# Editing an antibody Fv against a helicase associated domain

The target was a helicase associated domain-containing protein from Streptomyces.

Target sequence, possibly a single domain of the protein: MRRPRGTSNWAFTRGLRAARTFWRSHPHLDVPRTYKCTADGYPLDLGRWIRERRRNPAQLNREELDALQALDMRWA

Starting Fv, with heavy (H:) and light (L:) chains each numbered sequentially: VH: QVQLQQSGTELKKPGASVKISCKATGYSYRYYVIEWIKQRPGHGLEWIGEIFLHVGFTNYNENFKGKATFTANTSSNTVYMQLSSLTSEDSAVYYCARVDMRSRARYWGQGTLVTVSA VL: DIVMTQSQKFMSTSVGDRVSVTCKASQNGKGLAAWYQEKPGQSPKTLIYSANKRASGVPDRFTGSASGTDFTLTITNVQSEDLAEYFCQQQSADIFTFGGGTKLEIK

Predicted structure:
């Protein structure tokens, strides 16, 4: 199976899955800035992934916004 | 309040398939994560999987891959679970559920009884 | 996958008592348990998430705790309405697994 590249739908889906796993274990999505994990067998800097999306919601399409809102993402 | 309303009781023969609906009505978050749970007497609860409604990806319990398939109609806020190649072991009550983001409480539909008999 | 084991299938207690329902995970996976209450004729309801946090509206007589792979739901001052089946669930893996359930009877 090939590893996805860039900011494609695959990159969002992998980050979202990791965020969902974090959410399952914690009462929030306040992921520490240095938090790293493994998602789909590959390293993921989840802290960075969350910060980038929280900081600039205008770069997300409607489905991405709604998915993160479903995990109670705080925006700014 | 969000309520999940499921389709009614299903009576099926072995080898058939069934499609169960779960419609979200009421408030908030557009119901973007719906989970499915199986309950058989004496077997407790089994998590089947989940669907993220608007991004279209799913997570399945390995034991249900090939058995369960999730789909959605986002315009009607309805998710579906199809069970294929039914056997008597598929006879159960099936629940859909969502999680309240703040209270972390899981809100369950009323359940759908599926009975598989020859 | 993590197997969640509730070794006691039935427990009996009296109003006003303290009772503990236990659950053991097969792996120490940083997992936190959730606890669900299923009253007769009702859908399950969440009591505890993240091992020790009460869901909204749950009385403070319900307390969750964890030690390694051992998870405990403690009910103090048991009330007659606590007649239910109690299930644990692991919350830290990519998939969820439930315990087999413990039926609590109130005398």
């Amino acid at each position: 199976m090939r590893r996805p590249r860039g900011t494609s739908n695959w990159a969002f889906t992998r980050g979202l899955r990791a965020a969902r796993t974090f959410w399952r274990s914690h009462p929030h999505l306040d992921v520490p800035r240095t938090y790293k994990c493994t998602a789909d067998g590959y390293p993921l800097d989840l802290g960075r992934w969350i910060r980038e999306r929280r900081r600039n919601p205008a770069q997300l399409n409607r489905e991405e916004l709604d998915a993160l809102q479903a995990l109670d993402m705080r925006w700014a | 309040q969000v309520q999940l309303q499921q389709s009614g009781t299903e009576l099926k023969k072995p080898g058939a398939s069934v499609k169960i609906s779960c419609k979200a009505t009421g408030y908030s978050y557009r119901y973007y994560v719906i989970e499915w749970i199986k309950q058989r007497p004496g077997h407790g609860l089994e998590w089947i999987g989940e669907i993220f409604l608007h991004v279209g990806f799913t997570n399945y319990n390995e034991n249900f891959k090939g058995k369960a398939t999730f789909t959605a109609n986002t315009s009607s806020n309805t998710v579906y679970m199809q069970l294929s190649s039914l056997t008597s072991e598929d006879s159960a009550v099936y629940y859909c559920a969502r999680v309240d983001m703040r209270s972390r409480a899981r809100y369950w539909g009323q359940g759908t009884l599926v009975t598989v008999s020859a | 996958d993590i197997v969640m084991t509730q070794s006691q299938k039935f427990m009996s207690t009296s109003v006003g008592d303290r009772v503990s329902v236990t659950c053991k995970a097969s792996q120490n996976g940083k997992g936190l348990a959730a606890w669900y209450q299923e009253k007769p004729g009702q859908s399950p309801k969440t009591l505890i998430y993240s091992a020790n946090k009460r869901a909204s509206g749950v009385p403070d007589r319900f307390t969750g705790s964890a030690s390694g792979t051992d998870f405990t739901l403690t009910i103090t001052n048991v009330q007659s309405e606590d007649l239910a089946e109690y299930f644990c669930q692991q919350q830290s893996a990519d998939i969820f697994t439930f315990g087999g359930g413990t039926k609590l009877e109130i005398k």

Every structure and binding outcome described here came from computation rather than experiment.

## Design 1: H:H54Y + H:M101G

These edits replaced H:His54 in CDR-H2 and H:Met101 in CDR-H3. Their original contacts were unknown, because the starting Fv could not be placed reliably on the target. On a first pass, the pair seemed to help predicted binding greatly, and it became the running best.

H:Tyr54 lay against the target's Glu63 (target residues carry no prefix), and the H:Gly101 backbone hydrogen-bonded to Trp23. Removing methionine may have let the loop approach more closely, but neither edit was tested alone.

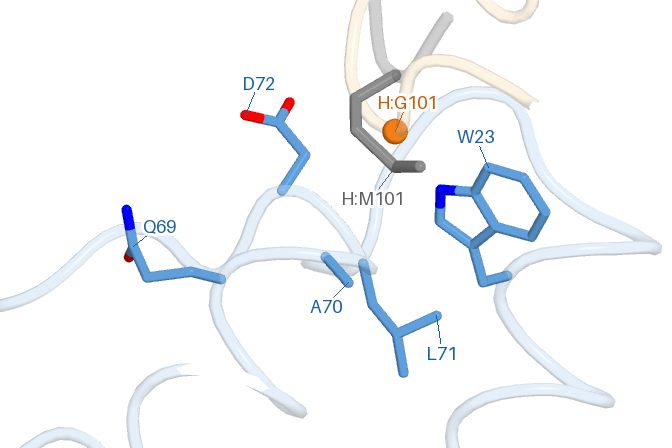
H:M101G near target Trp23 and Gln69 to Asp72, with the old side chain gray, the new residue orange and target residues blue. Dashes in these pictures mark polar contacts in a single prediction; some don't hold up in repeat predictions, and the text doesn't count them.

## Design 2: H:V99L + L:F96L

H:Val99 in CDR-H3 had touched Trp23, and L:Phe96 in CDR-L3 had touched Arg24. With leucine at both, computed affinity was on par with the running best, and the edits were set aside.

Each leucine kept its predecessor's partner. H:Phe52 gained Leu71, while H:Tyr54 left Glu63 and L:Ala93 lost a backbone hydrogen bond to Arg24. Gains and losses perhaps cancelled.

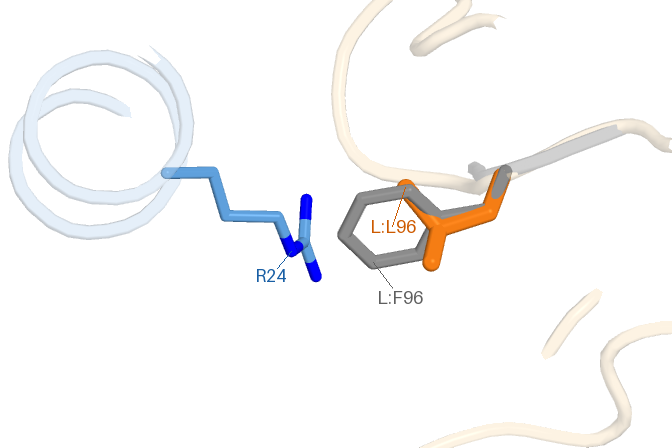
L:F96L beside target Arg24, with the old binder overlaid on the new pose.

## Design 3: H:V55A + L:L32N

H:Val55 in CDR-H2 had rested against Glu63, and L:Leu32 in CDR-L1 against Ser25, His26 and Pro27. The predicted effect on binding was favorable, and both edits were carried forward.

H:Ala55 only grazed Thr13, as L:Asn32 did Arg24. In CDR-H1, however, H:Arg30 now packed against Asp66, and H:Tyr31 against Glu63 and Ala67, although some contacts elsewhere disappeared. Trimming hydrophobic bulk beside polar residues may have let the Fv settle better.

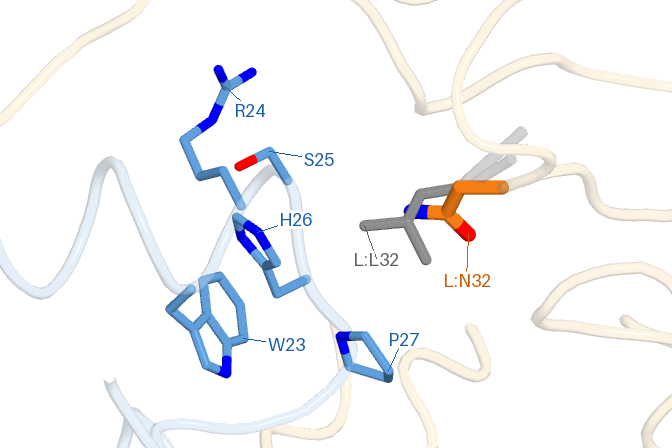
L:L32N beside the target stretch from Trp23 to Pro27.

## Design 4: H:F52Y + L:F96L

H:Phe52 in CDR-H2 had covered Arg20 and the nonpolar patch of Ala67, Ala70 and Leu71, while L:Phe96 had met Arg24. These edits pushed modelled binding sharply downward and were not kept.

H:Tyr52 touched Leu16 and Arg20 but had left the patch, and H:Val33 lost Trp23. L:Leu96 stayed on Arg24. In this setting, the added hydroxyl may have been hard to accommodate against nonpolar side chains.

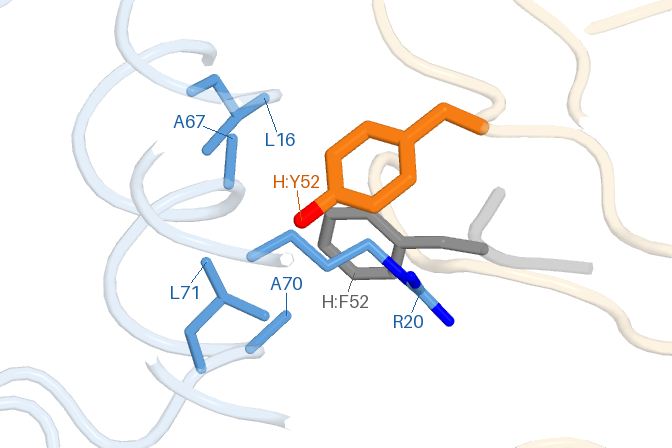
H:F52Y among target Leu16, Arg20, Ala67, Ala70 and Leu71.

## Design 5: H:F52Y + H:V99L

The same edit of H:Phe52, the ring on that patch, was paired with enlarging H:Val99, which had only brushed Trp23. Were the binder to carry both, its affinity was expected to fall steeply, so design 3 remained the running best.

H:Leu99 packed against Trp23, but the pose shifted. H:Tyr52 moved to Arg17 and Arg20, and H:Arg30 lost its salt bridge with Asp66. Leaving the nonpolar patch again seemed a likely cost.

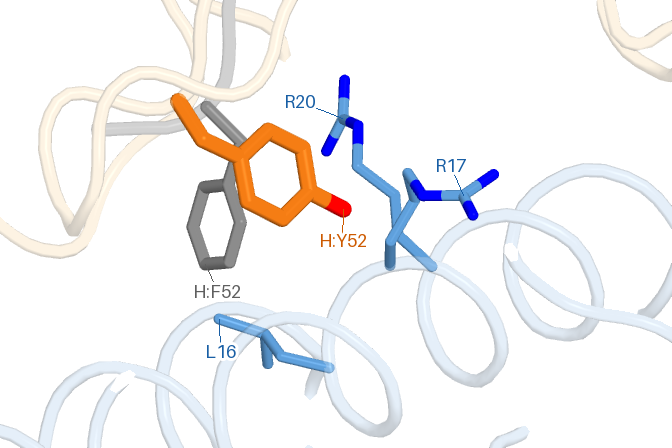
H:F52Y near target Leu16, Arg17 and Arg20, with the old binder overlaid on the new pose.

## Design 6: H:F52Y + H:V99L + L:F96L

This design edited all three residues: H:Phe52 on Arg20 and the patch, H:Val99 at the edge of Trp23, and L:Phe96 on Arg24. Predicted binding afterward was stronger, making this the running best.

In a shifted pose, H:Tyr52 covered Leu16, Ala67, Ala70 and Leu71. H:Leu99 reached Trp23 and Arg24, L:Leu96 retained Arg24, and H:Tyr31 moved to Gln69 and Ala70. No pair of these edits had helped, although the two leucines were tested on an earlier background. Together, the leucines probably allowed an orientation in which tyrosine fitted the patch. The value of an edit could thus depend on its companions.

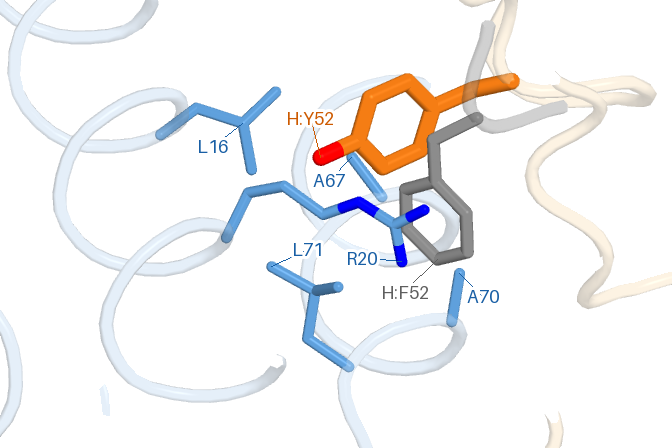
H:F52Y among target Leu16, Arg20, Ala67, Ala70 and Leu71, with the old binder overlaid on the new pose.

## Design 7: H:Y52L + H:R104Y

H:Tyr52 had occupied the patch, while H:Arg104 in CDR-H3 had touched Pro27 and hydrogen-bonded to the backbone of Arg24 and Ser25. At a glance, the edits seemed to hurt predicted binding badly, and they were dropped.

The Fv shifted, H:Leu52 retained only Leu16, and H:Tyr104 found no stable partner. A new salt bridge from H:Glu35 to Arg24 apparently could not make up for the ring's broad surface and arginine's hydrogen bonds.

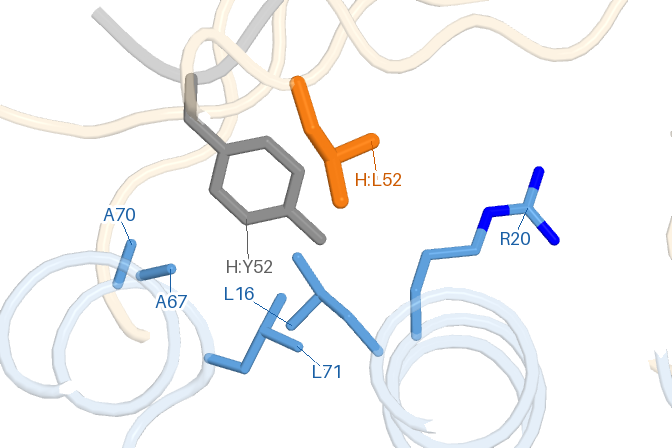
H:Y52L among target Leu16, Arg20, Ala67, Ala70 and Leu71.

## Design 8: H:R30S + L:K30T

H:Arg30 had formed a salt bridge with Asp66 while sitting near the like-charged Arg62. L:Lys30 in CDR-L1 had made no lasting contact. In silico, affinity declined greatly relative to the running best, which was retained.

Neither new residue engaged the target steadily, and L:Gln91 lost its hydrogen bond to Thr21. Losing the salt bridge probably outweighed any relief from repulsion, though the light-chain edit may have contributed.

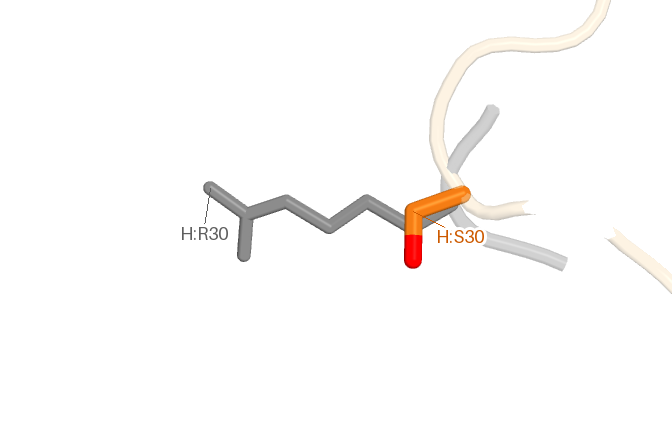
H:R30S, with the old binder overlaid on the new pose and no target residue near enough to draw.

## Design 9: H:Y52G + H:F57W

Alongside H:Tyr52 on the patch, H:Phe57 in CDR-H2 had spanned Phe12, Leu16, Glu63, Glu64 and Ala67. The computed effect of editing both was strongly detrimental, and neither edit was kept.

H:Gly52 had no persistent contact, and in the altered pose H:Trp57 lay against Thr13, Arg17 and Arg20. Glycine offered no side chain for packing, and tryptophan may have been too large for phenylalanine's site.

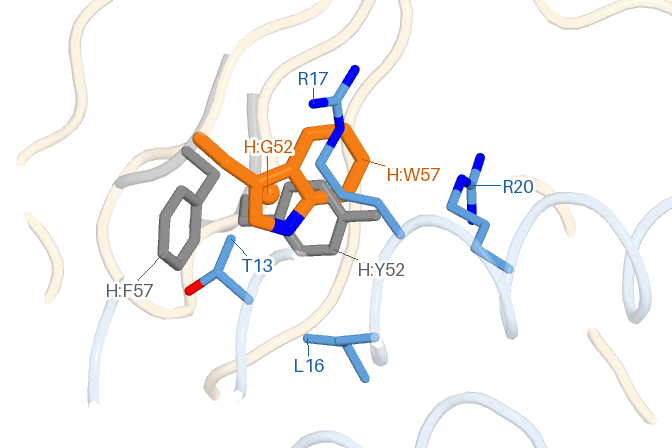
H:Y52G + H:F57W near target Thr13, Leu16, Arg17 and Arg20, with the old binder overlaid on the new pose.

## Design 10: H:A55N + L:A93Q

In the running best, H:Ala55 had nestled against Glu63, Asp66 and Ala67, while L:Ala93 in CDR-L3 had skimmed Thr21. The edits drove predicted binding far downward and were discarded.

H:Asn55 hydrogen-bonded to the Glu63 backbone, and the L:Gln93 backbone to Thr21. Yet H:Asn55 no longer touched Asp66 or Ala67, and L:Gln91 lost Thr21. Polar groups must shed water to pair up, so the new bonds may not have repaid the lost fit.

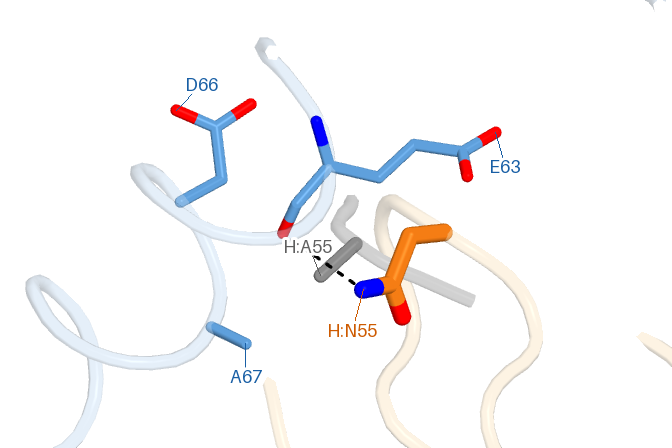
H:A55N beside target Glu63, Asp66 and Ala67.

## Design 11: H:Y52L + H:R104V

Aliphatic side chains replaced H:Tyr52 on the patch and H:Arg104 at Arg24, Ser25 and Pro27. A binder carrying both was expected to lose much of its affinity, so the running best stood.

No reliable pose emerged, leaving no contacts to explain the result. As in design 7, an aromatic ring and a long hydrogen-bond donor had been removed together.

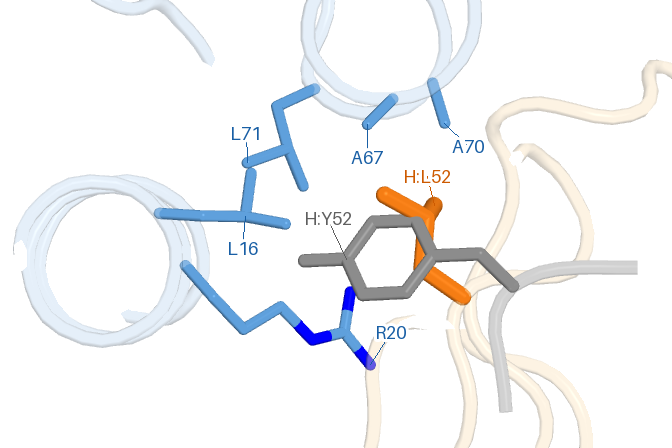
H:Y52L overlaid on the earlier design's pose, near target Leu16, Arg20, Ala67, Ala70 and Leu71.

## Design 12: H:F57Y + L:Q91K

H:Phe57 had bridged the helices bearing Phe12 and Glu63. L:Gln91 in CDR-L3 had hydrogen-bonded to Arg24, Ser25 and the Thr21 backbone. Modelled binding after these edits was far weaker, and they were rejected.

The Fv could not be placed with confidence. Lysine might have been repelled by Arg24, or the tyrosine hydroxyl poorly accommodated, but both ideas remained conjecture.

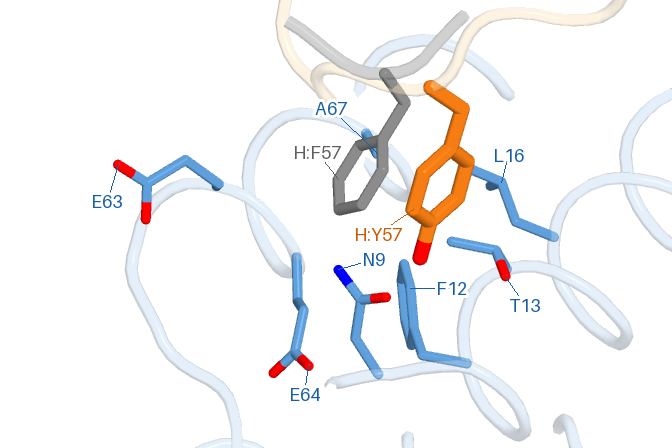
H:F57Y overlaid on the earlier design's pose, near target residues including Phe12, Leu16, Glu63, Glu64 and Ala67.

## Design 13: H:A55R + H:R104H

H:Ala55 had sat against Glu63, Asp66 and Ala67, and H:Arg104 had reached Arg24, Ser25 and Pro27. In brief, the pair seemed to hurt computed binding severely and was not adopted.

H:Arg55 formed a salt bridge with Glu63, while H:His104 hydrogen-bonded to the Trp23 backbone and touched Trp23 and Pro27. However, the pose moved and H:Tyr52 lost Ala67 and Ala70. Attractive local contacts apparently came at the expense of packing elsewhere.

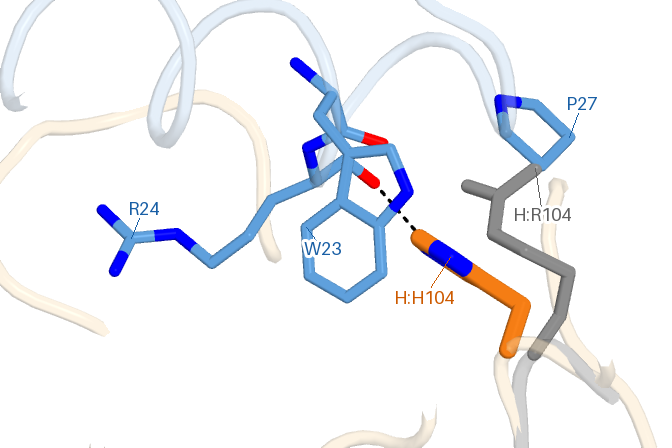
H:R104H near target Trp23, Arg24 and Pro27, with the old binder overlaid on the new pose.

## Design 14: H:L99I + L:Q91N

H:Leu99 had contacted Trp23 and Arg24, and L:Gln91 had bonded to Thr21, Arg24 and Ser25. In silico, affinity fell far below that of the running best, which stayed in place.

H:Ile99 kept only Trp23, and L:Asn91 touched Arg24 without the hydrogen bonds. The Fv shifted, taking H:Tyr31 and H:Tyr52 off Ala70. Both edits preserved side-chain chemistry, suggesting that reach or branching mattered.

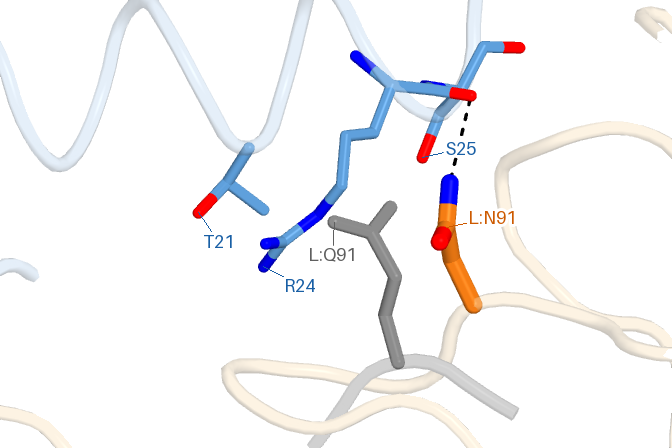
L:Q91N beside target Thr21, Arg24 and Ser25.

## Design 15: H:Y52S + H:F57S + H:G101S

Serine replaced H:Tyr52 and H:Phe57, which had shared Leu16 and Ala67, and H:Gly101, which had lightly touched Trp23 and Pro27. The predicted effect was highly detrimental, and the edits were dropped.

There was no dependable pose to interpret. Removing both rings plausibly stripped away hydrophobic packing, and serine may also have constrained CDR-H3.

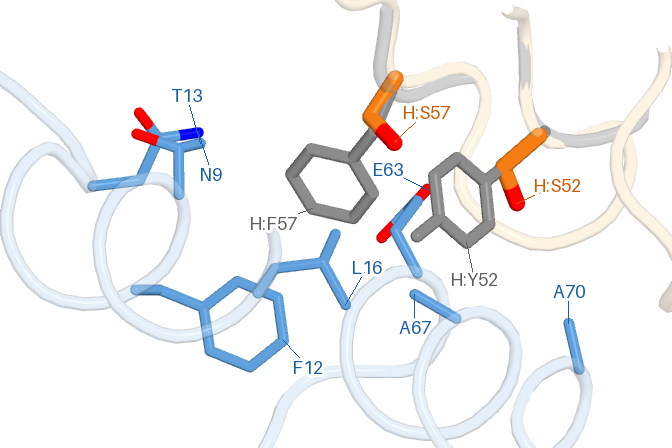
H:Y52S + H:F57S overlaid on the earlier design's pose, near target residues including Phe12, Leu16, Glu63, Ala67 and Ala70.

## The overall best and the target's preferences

Design 6 was the overall best, with predicted binding far above the start. It carried H:F52Y + H:H54Y + H:V55A + H:V99L + H:M101G + L:L32N + L:F96L.

Final sequence: VH: QVQLQQSGTELKKPGASVKISCKATGYSYRYYVIEWIKQRPGHGLEWIGEIYLYAGFTNYNENFKGKATFTANTSSNTVYMQLSSLTSEDSAVYYCARLDGRSRARYWGQGTLVTVSA VL: DIVMTQSQKFMSTSVGDRVSVTCKASQNGKGNAAWYQEKPGQSPKTLIYSANKRASGVPDRFTGSASGTDFTLTITNVQSEDLAEYFCQQQSADILTFGGGTKLEIK

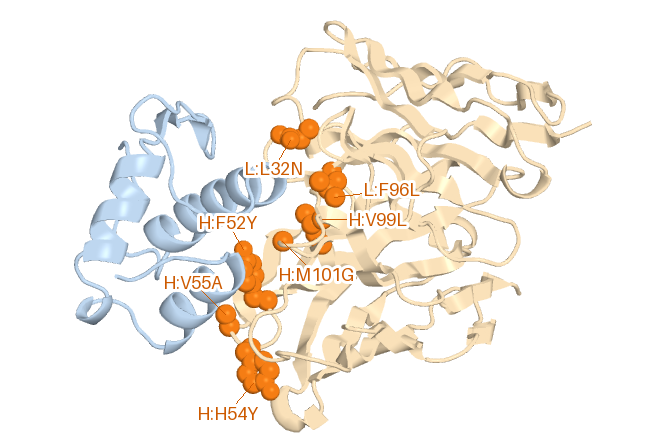
The whole final complex, with the target pale blue, the binder pale orange and side chains that differ from the start as orange spheres.

The predictions favored aromatic rings at H:52 and H:57 over the nonpolar surface of Phe12, Leu16, Ala67, Ala70 and Leu71, with a small alanine at H:55 and H:Tyr31 nearby. Tyrosine at H:52 was favored only alongside leucines at both H:99 and L:96.

Around that core, the preferred model matched charges: H:Glu35 and H:Glu50 met Arg20, H:Glu50 also met Arg24, L:Asp94 met Arg17, and H:Arg30 met Asp66. Long hydrogen-bonding side chains, L:Gln91 and H:Arg104, held the helix end from Thr21 to Ser25, joined by L:Asn32.

The predictions argued against removing the rings, enlarging H:Ala55, or replacing H:Arg30, H:Arg104 or L:Gln91, although each was tested only alongside other edits. They favored preserving the aromatic packing and existing polar network over adding a hydrogen bond or salt bridge at their expense.